# Fitting a helical minibinder to a CheC-like protein

The target is a CheC-like protein domain-containing protein from a Deltaproteobacteria bacterium, possibly just one domain of it. The site spans its N-terminal helix, neighboring strands and loops, and a helix near its C-terminus.

Target sequence: MTTSEELFAAFGRMREIAQISAASAASAISAILGSDLHAHEPRVRAATVEEMGAGATGVIFEMEGAVQGLIALFLPPKGAESVIDLLCPGVDPNSLMAHSVLREVGNIVASRAMSSVADHLGDRITISVPILVGDSVDDAFGSLLFERRKGSAGIASEIDLCEPNGARRALLVIAPDVI

Starting binder, 71 residues: RREVRRELKKVLRREFDDVEDEFEDFLESVERAIAAAAGASGAQGELYERLGRLLKEAISDYKEFREEVLR

In silico complex, binder last:
């Protein structure tokens, strides 16, 4: 049973982790895409990727160490194809090469985000090998959260990574095992 | 002296209100997820049911506290 004070504290920790990671994530994905992307203010919500839409792609990692839980980079519909067209022109978006590129994009962004958090906390955070999901991303993410032994409870910080005009190019989601 | 303290209290309340608004948006998202679990299947439904079991009393407790403070 969780008190309201414990709930507010968990909210605060999740918000803080997301705030620390946001600029590094935006910088990393901007460098990869050659774009000027900004991180919007984090939202702490019941975890969902439903807002990404059908056809979204996800690259999901487990975090261990000073922060435990899941971190994921989601690309909106057609976002994966757009990234592949940019980085690997002419490559089939469904090819093994395209999947490897998407995993690496996710890994760079997640690693940079968690490196900033680790520096702030003064302790190590490691991330797993990536899990690439190309369909039913909400079900896949929900399943991984539900399987978390420490009871992630399905709460996450969400960070929109957007162009200056407001168009979202990616969503970073951080779901620590805080509850 | 009272007016200065009143203005300082307004500034501090504004800072708490911003964080409190974000916290209330968070609570609303959790309540929507719990309500959706009643008709949901699969992993998201099970996750939201777990969320409801853990947080329902805490959310209710917070709302009672807030109403007493704010009237």
């Amino acid at each position: 049973m969780t008190t309201s004070e414990e709930l507010f504290a968990a909210f605060g920790r999740m918000r803080e982790i997301a705030q620390i990671s946001a600029a590094s994530a935006a910088s990393a994905i901007s460098a990869i895409l050659g774009s000027d992307l900004h991180a919007h203010e984090p939202r702490v919500r019941a975890a969902t990727v439903e807002e990404m839409g059908a056809g979204a792609t996800g690259v999901i990692f487990e975090m261990e160490g000073a922060v435990q839980g899941l971190i994921a980079l989601f690309l909106p519909p057609k976002g994966a194809e757009s990234v592949i067209d940019l980085l690997c022109p002419g490559v089939d978006p469904n090819s093994l090469m395209a999947h490897s590129v998407l995993r690496e994009v996710g890994n760079i962004v997640a690693s940079r985000a968690m490196s900033s958090v680790a520096d702030h906390l003064g302790d190590r955070i490691t991330i797993s090998v990536p899990i690439l999901v190309g369909d039913s991303v909400d079900d896949a993410f929900g399943s991984l959260l539900f399987e978390r032994r420490k009871g992630s409870a399905g709460i996450a910080s969400e960070i929109d990574l957007c162009e200056p005009n407001g168009a979202r190019r990616a969503l970073l989601v951080i779901a620590p095992d805080v509850i | 002296r009272r007016e200065v303290r009143r203005e300082l209290k307004k500034v501090l309340r504004r800072e708490f209100d911003d964080v409190e608004d974000e916290f209330e948006d968070f609570l609303e998202s959790v309540e929507r997820a719990i309500a959706a679990a009643a008709g949901a299947s699969g992993a998201q439904g099970e996750l939201y049911e777990r969320l409801g079991r853990l947080l329902k009393e805490a959310i209710s407790d917070y709302k009672e506290f807030r109403e007493e403070v704010l009237r």

The binder meets the site with two helices. Each step applies several substitutions to the template, the best design so far, and is judged against it. All structures and outcomes here are computed, and none has been tested experimentally.

## The hydrophobic face and its edges

Problem: In step 1, what happens with S29->T in helix 1 and L47->A and I59->V in helix 2?

Solution: The set is predicted to destabilize the complex greatly, and no reliable pose emerges. In the template, S29 hydrogen-bonds to the backbone of target A46, L47 rests on target L145, F146 and G154, and I59 grazes target L7. Any of the changes could be responsible.

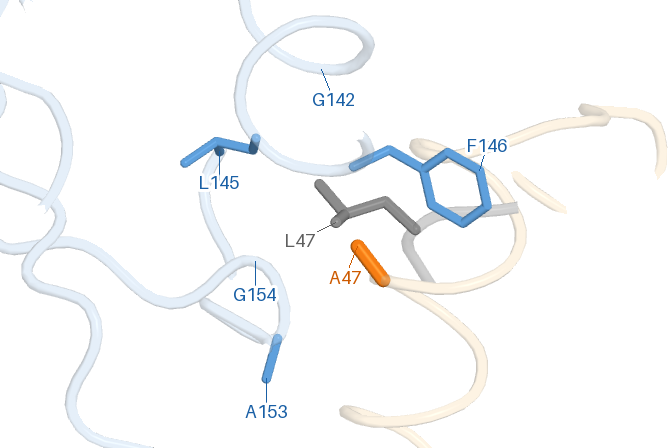
L47->A, laid onto the template's pose near target L145 and F146, with the old side chain gray, the new one orange and target residues blue. The close-ups each come from a single predicted structure, whose polar contacts are dashed; the description keeps to bonds found in a majority of the models.

Problem: In step 2, how do L47->F, E57->M and A58->E, all in helix 2, fare?

Solution: They are computed to be strongly unfavorable, and the binder's placement becomes uncertain. E57 has no steady partner to lose, but A58 sits against target T3 and L7, where a carboxylate may be hard to bury. A rigid ring at 47 might also crowd target F146.

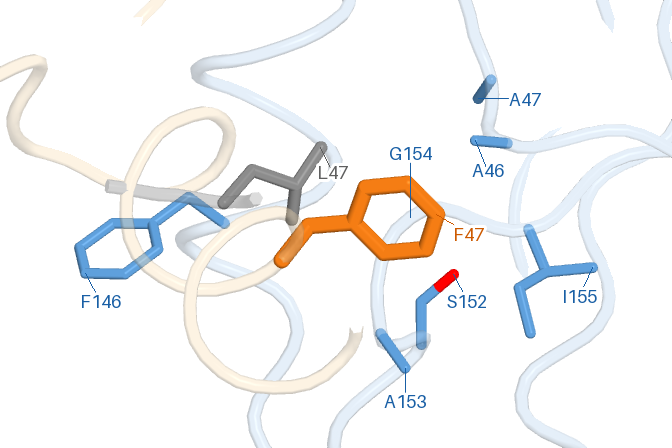
L47->F, laid onto the template's pose near target F146 and A153.

Problem: Step 3 brings E22->L in helix 1 with R50->M and A58->F in helix 2. What follows?

Solution: A large destabilization is predicted, without a trustworthy pose. Nonpolar side chains cannot reproduce E22's salt bridge with target R15, or any side-chain hydrogen bond from R50 to the backbone of target F146. Position 58 may also lack room for a ring.

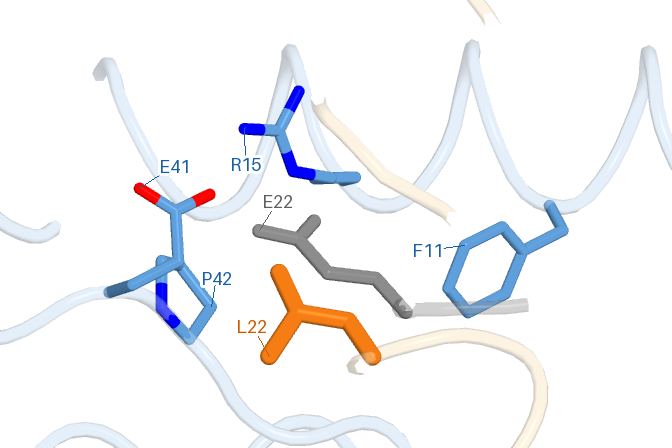
E22->L beside target F11, R15 and E41.

Problem: What does step 4 make of E22->N, E46->R, L51->F and A58->F?

Solution: The combination is computed to be unfavorable, and its pose is unresolved. In the template, E46 touches target F146 and L51 nestles against target A153 and I155. Rings at 51 and 58 may overfill the interface, while asparagine gives up the charge that pairs with target R15.

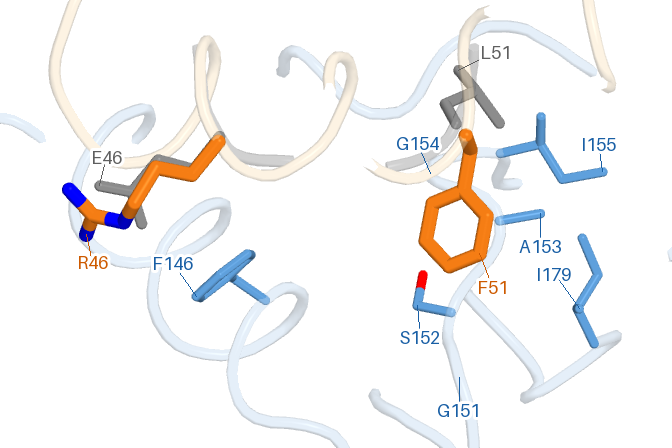
L51->F and E46->R near target F146, A153 and I155.

Problem: In step 5, where do D25->G in helix 1 and Q44->I and L47->A in helix 2 lead?

Solution: They are predicted to stabilize the complex, and become the template. The binder shifts. I44 reaches target F146, while A47 lies against target S152 and A153. Position 25 still only skims target R45. Y48 gains packing on target A46 and A153, and R32 pairs with target E50, though helix 1 loses contacts with target L7 and F8.

A smaller residue at 47 may let helix 2 settle against the loop. Since step 1 also contains L47->A, its companions evidently matter.

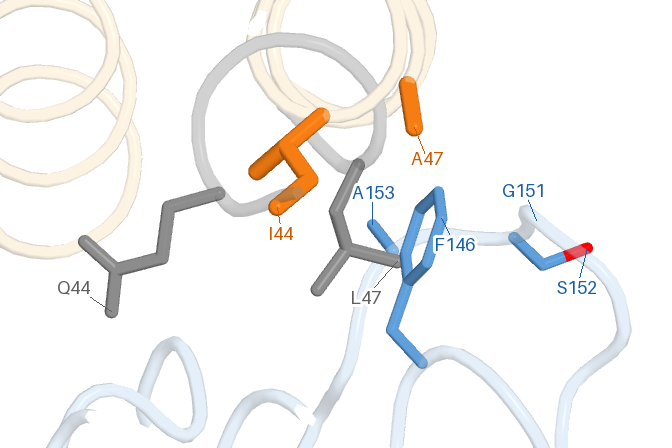
L47->A and Q44->I near target F146, S152 and A153, with the old binder laid onto the new pose.

Problem: Step 6 tries A33->M in helix 1 with R50->Y and L55->P in helix 2. What is the effect?

Solution: The result is computed to be highly unfavorable, with no dependable pose. A33 only brushes target A46 and T48, and R50 target G151, whereas L55 leans on target L7. Proline is the likeliest culprit, because it breaks a helix's backbone hydrogen bonding.

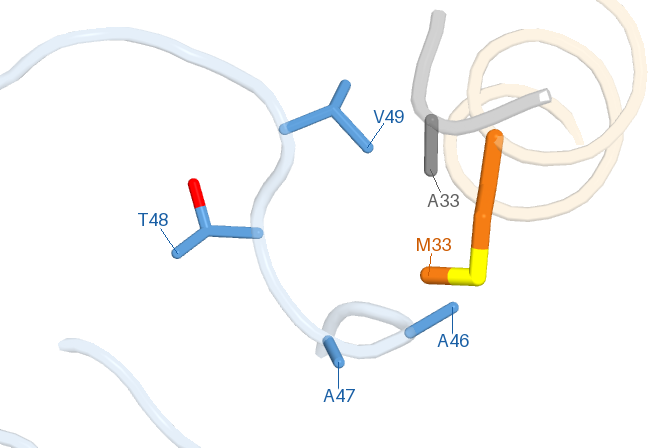
A33->M near target A46, T48 and V49.

Problem: In step 7, how does the template respond to F23->L, Y48->F and L51->E?

Solution: These are predicted to destabilize the complex. L23 still touches target F8 and F11, but F48 lacks the hydroxyl and loses the hydrogen bond to the backbone of target G154. E51 bonds to the backbone of target A153 yet leaves target I155, probably a poor trade in a greasy spot. R32's salt bridge also disappears.

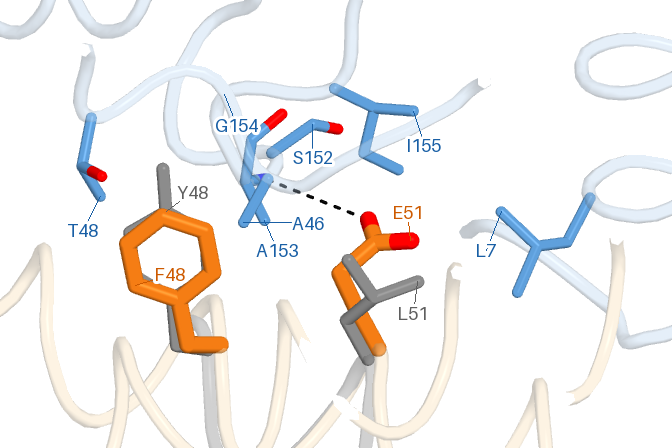
Y48->F and L51->E near target A153, G154 and I155.

## The target's first helix and the strand beside it

Problem: What comes of E22->Q in helix 1 with G45->Y and D61->K in helix 2, in step 8?

Solution: This trio is computed to be favorable and is carried forward. K61 keeps the hydrogen bond to target S4 and adds a salt bridge with target E5, plausibly suiting that acidic neighbor better than aspartate. Q22 trades its salt bridge for packing against target F11 and R15, and L51 now reaches target L7. Y45 has no steady target contact, though replacing glycine may firm up the helix.

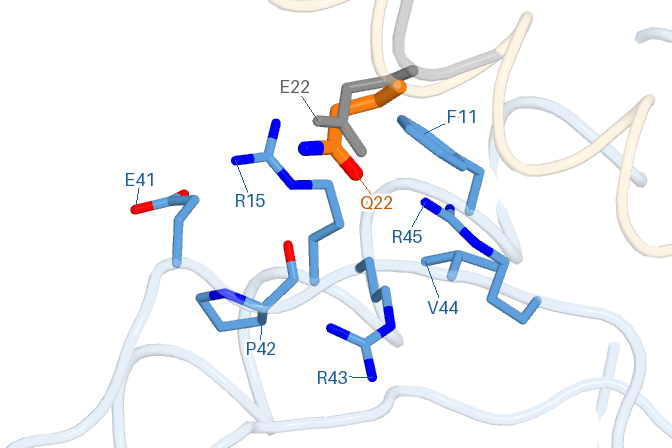
E22->Q beside target F11, R15 and E41.

Problem: Step 9 combines Q22->M, A33->V and L51->Q. How does it turn out?

Solution: The complex is predicted to be destabilized substantially. M22 keeps the same neighbors and V33 stays marginal, but Q51 loses target L7 and I155, retaining only target A153. F26 also parts from target F11. As in step 7, a polar residue at 51 seems to weaken the hydrophobic center.

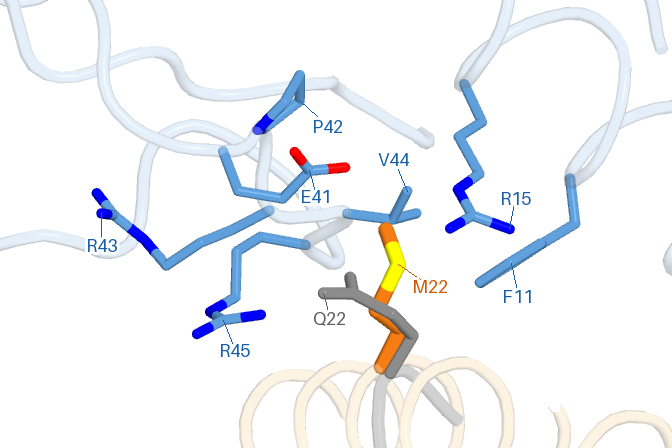
Q22->M beside target F11 and R15.

Problem: In step 10, what do A36->Y in helix 1 and R53->E, L55->A and Y62->F in helix 2 do?

Solution: Together they are predicted to stabilize the complex, giving a new template. F62 stays on target F8, V19 regains that ring, and A58 meets target S4. Y36 grazes target V49, E53 has no steady partner, and A55 largely withdraws from target L7. Tighter nonpolar packing around target F8 may help, but the contacts explain little.

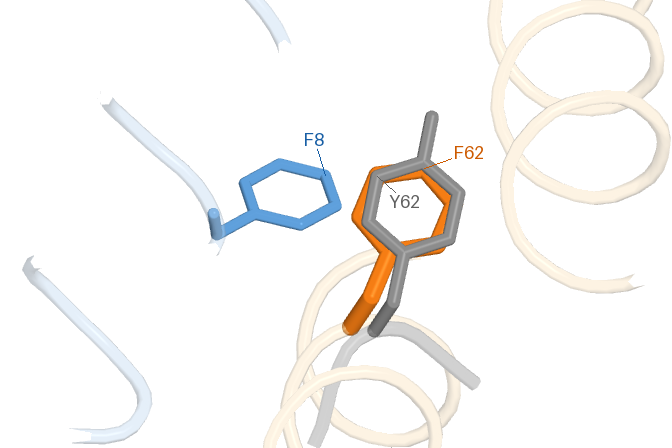
Y62->F against target F8.

Problem: How do S29->D and R32->S in helix 1 and K61->G in helix 2 perform in step 11?

Solution: They are computed to be very unfavorable. D29 forms a salt bridge with target R45, and S32 removes a like charge near it. However, position 29 loses its hydrogen bond to the backbone of target A46, and G61 abandons target S4 and E5. Y48 also loses its bond to target G154, and L51 slips off target I155. These losses apparently outweigh the improved charge pairing.

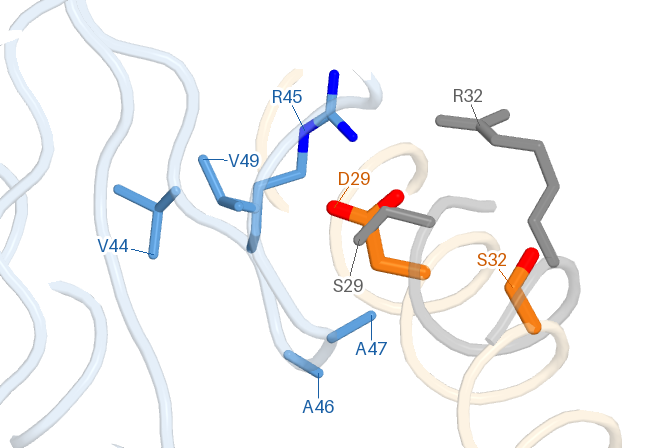
S29->D and R32->S near target R45 and A46.

## The rim and the aromatic patch

Problem: Step 12 introduces V30->I and A37->F in helix 1 and I44->Q in helix 2. What is the outcome?

Solution: Stabilization of the complex is predicted, and the template takes all three. F37 reaches target T48, which alanine does not, perhaps extending the buried surface. I30 remains a glancing neighbor of target A46. The restored Q44 still lies on target F146, so that contact does not require isoleucine. Q22 gains a hydrogen bond to target R15.

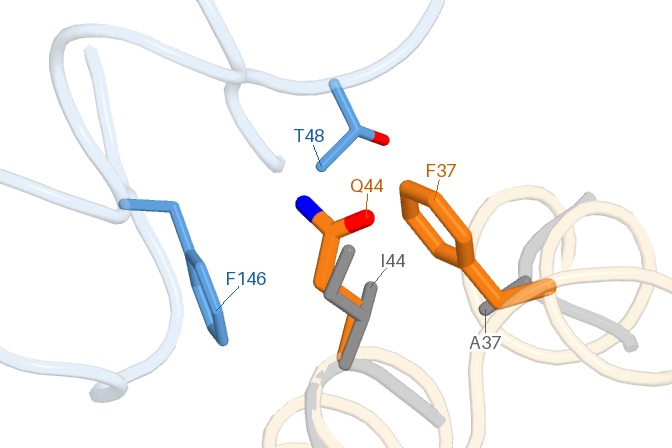
I44->Q and A37->F with target F146 and T48.

Problem: In step 13, what results from V19->I and Q22->L in helix 1 with E57->R in helix 2?

Solution: The changes are computed to be unfavorable. I19 stays on target F8, but L22 cannot hydrogen-bond to target R15, and D18 loses its salt bridge to that arginine. R57 loosens from target S4. A new hydrogen bond from Y36 to target D139 seemingly fails to compensate.

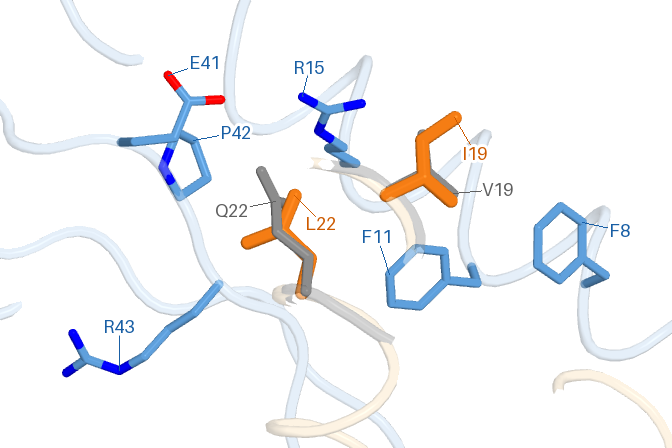
Q22->L and V19->I near target F8, F11 and R15.

Problem: How do Q44->L, L54->H and A55->Y, all in helix 2, play out in step 14?

Solution: They are predicted to destabilize the complex severely, leaving no credible pose. In the template, Q44 touches target F146, L54 covers target T2 and T3, and A55 sits near target L7. Histidine may fit the threonines poorly, and tyrosine may be too bulky where leucine and alanine both fit.

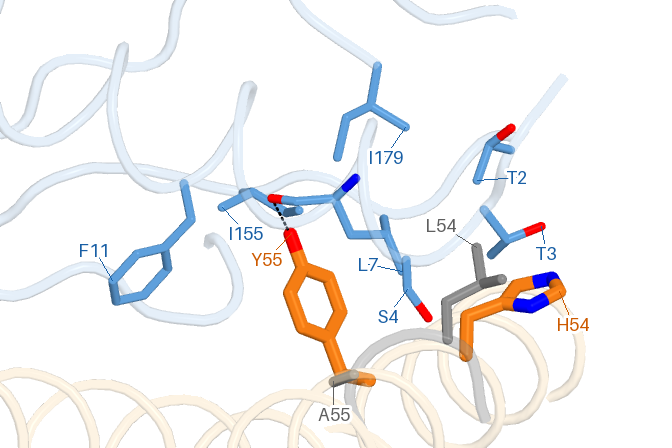
L54->H and A55->Y near target T2, T3 and L7.

Problem: Step 15 makes F23->L and I30->L in helix 1 and F62->Q in helix 2. What happens?

Solution: The computed effect is unfavorable. L23 still meets target F8 and F11, Q62 target F8, and L30 still skims target A46. Yet A58 loses target S4 and F8, and Q22 loses its hydrogen bond to target R15. Removing the rings probably leaves the target's phenylalanines less snugly covered.

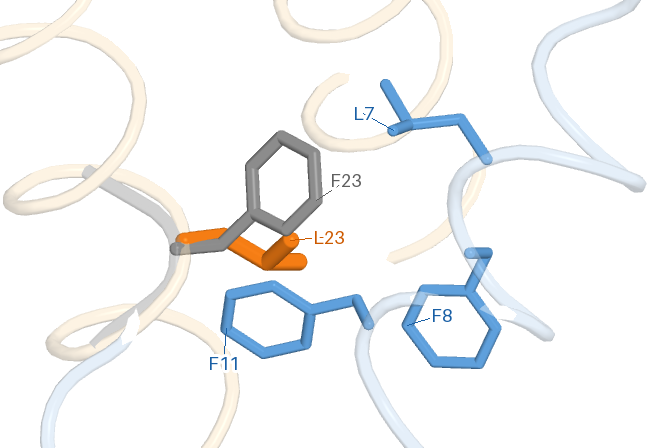
F23->L near target L7, F8 and F11.

## The interface as a whole

The best design comes from step 12 and builds on steps 5, 8 and 10. Its modelled interface is confident, and it is computed to be far more favorable than the start.

Final binder: RREVRRELKKVLRREFDDVEDQFEGFLESIERAIAYFAGASGAQYEAYERLGELAKEAISKFKEFREEVLR

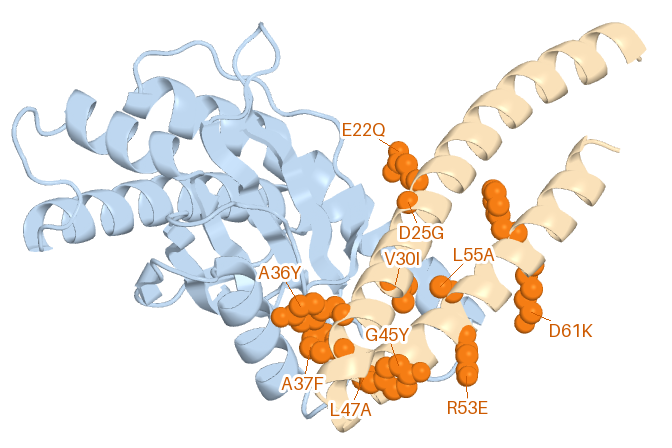
The final complex, with the target pale blue, the binder pale orange and side chains that differ from the start as orange spheres.

Because substitutions arrive in groups, no single one is proven decisive. Still, the predictions favor a nonpolar center, with binder V19, F23, F26, L51 and F62 covering target L7, F8, F11 and I155. Small alanines at 47 and 58 suit the close approaches to the target's loop and first helix. At the rim, L54 covers target T2 and T3, while Y36 and F37 meet target V49 and T48.

They also favor polar anchors: binder S29 and Y48 bonding to the backbones of target A46 and G154, D18 and Q22 engaging target R15, and K61 reaching target S4 and E5.

The patterns to avoid, by these predictions, are polar or aromatic residues at 51, nonpolar ones at 22, leucine at 23, proline or tyrosine at 55, bulk or charge at 58, and glycine at 61.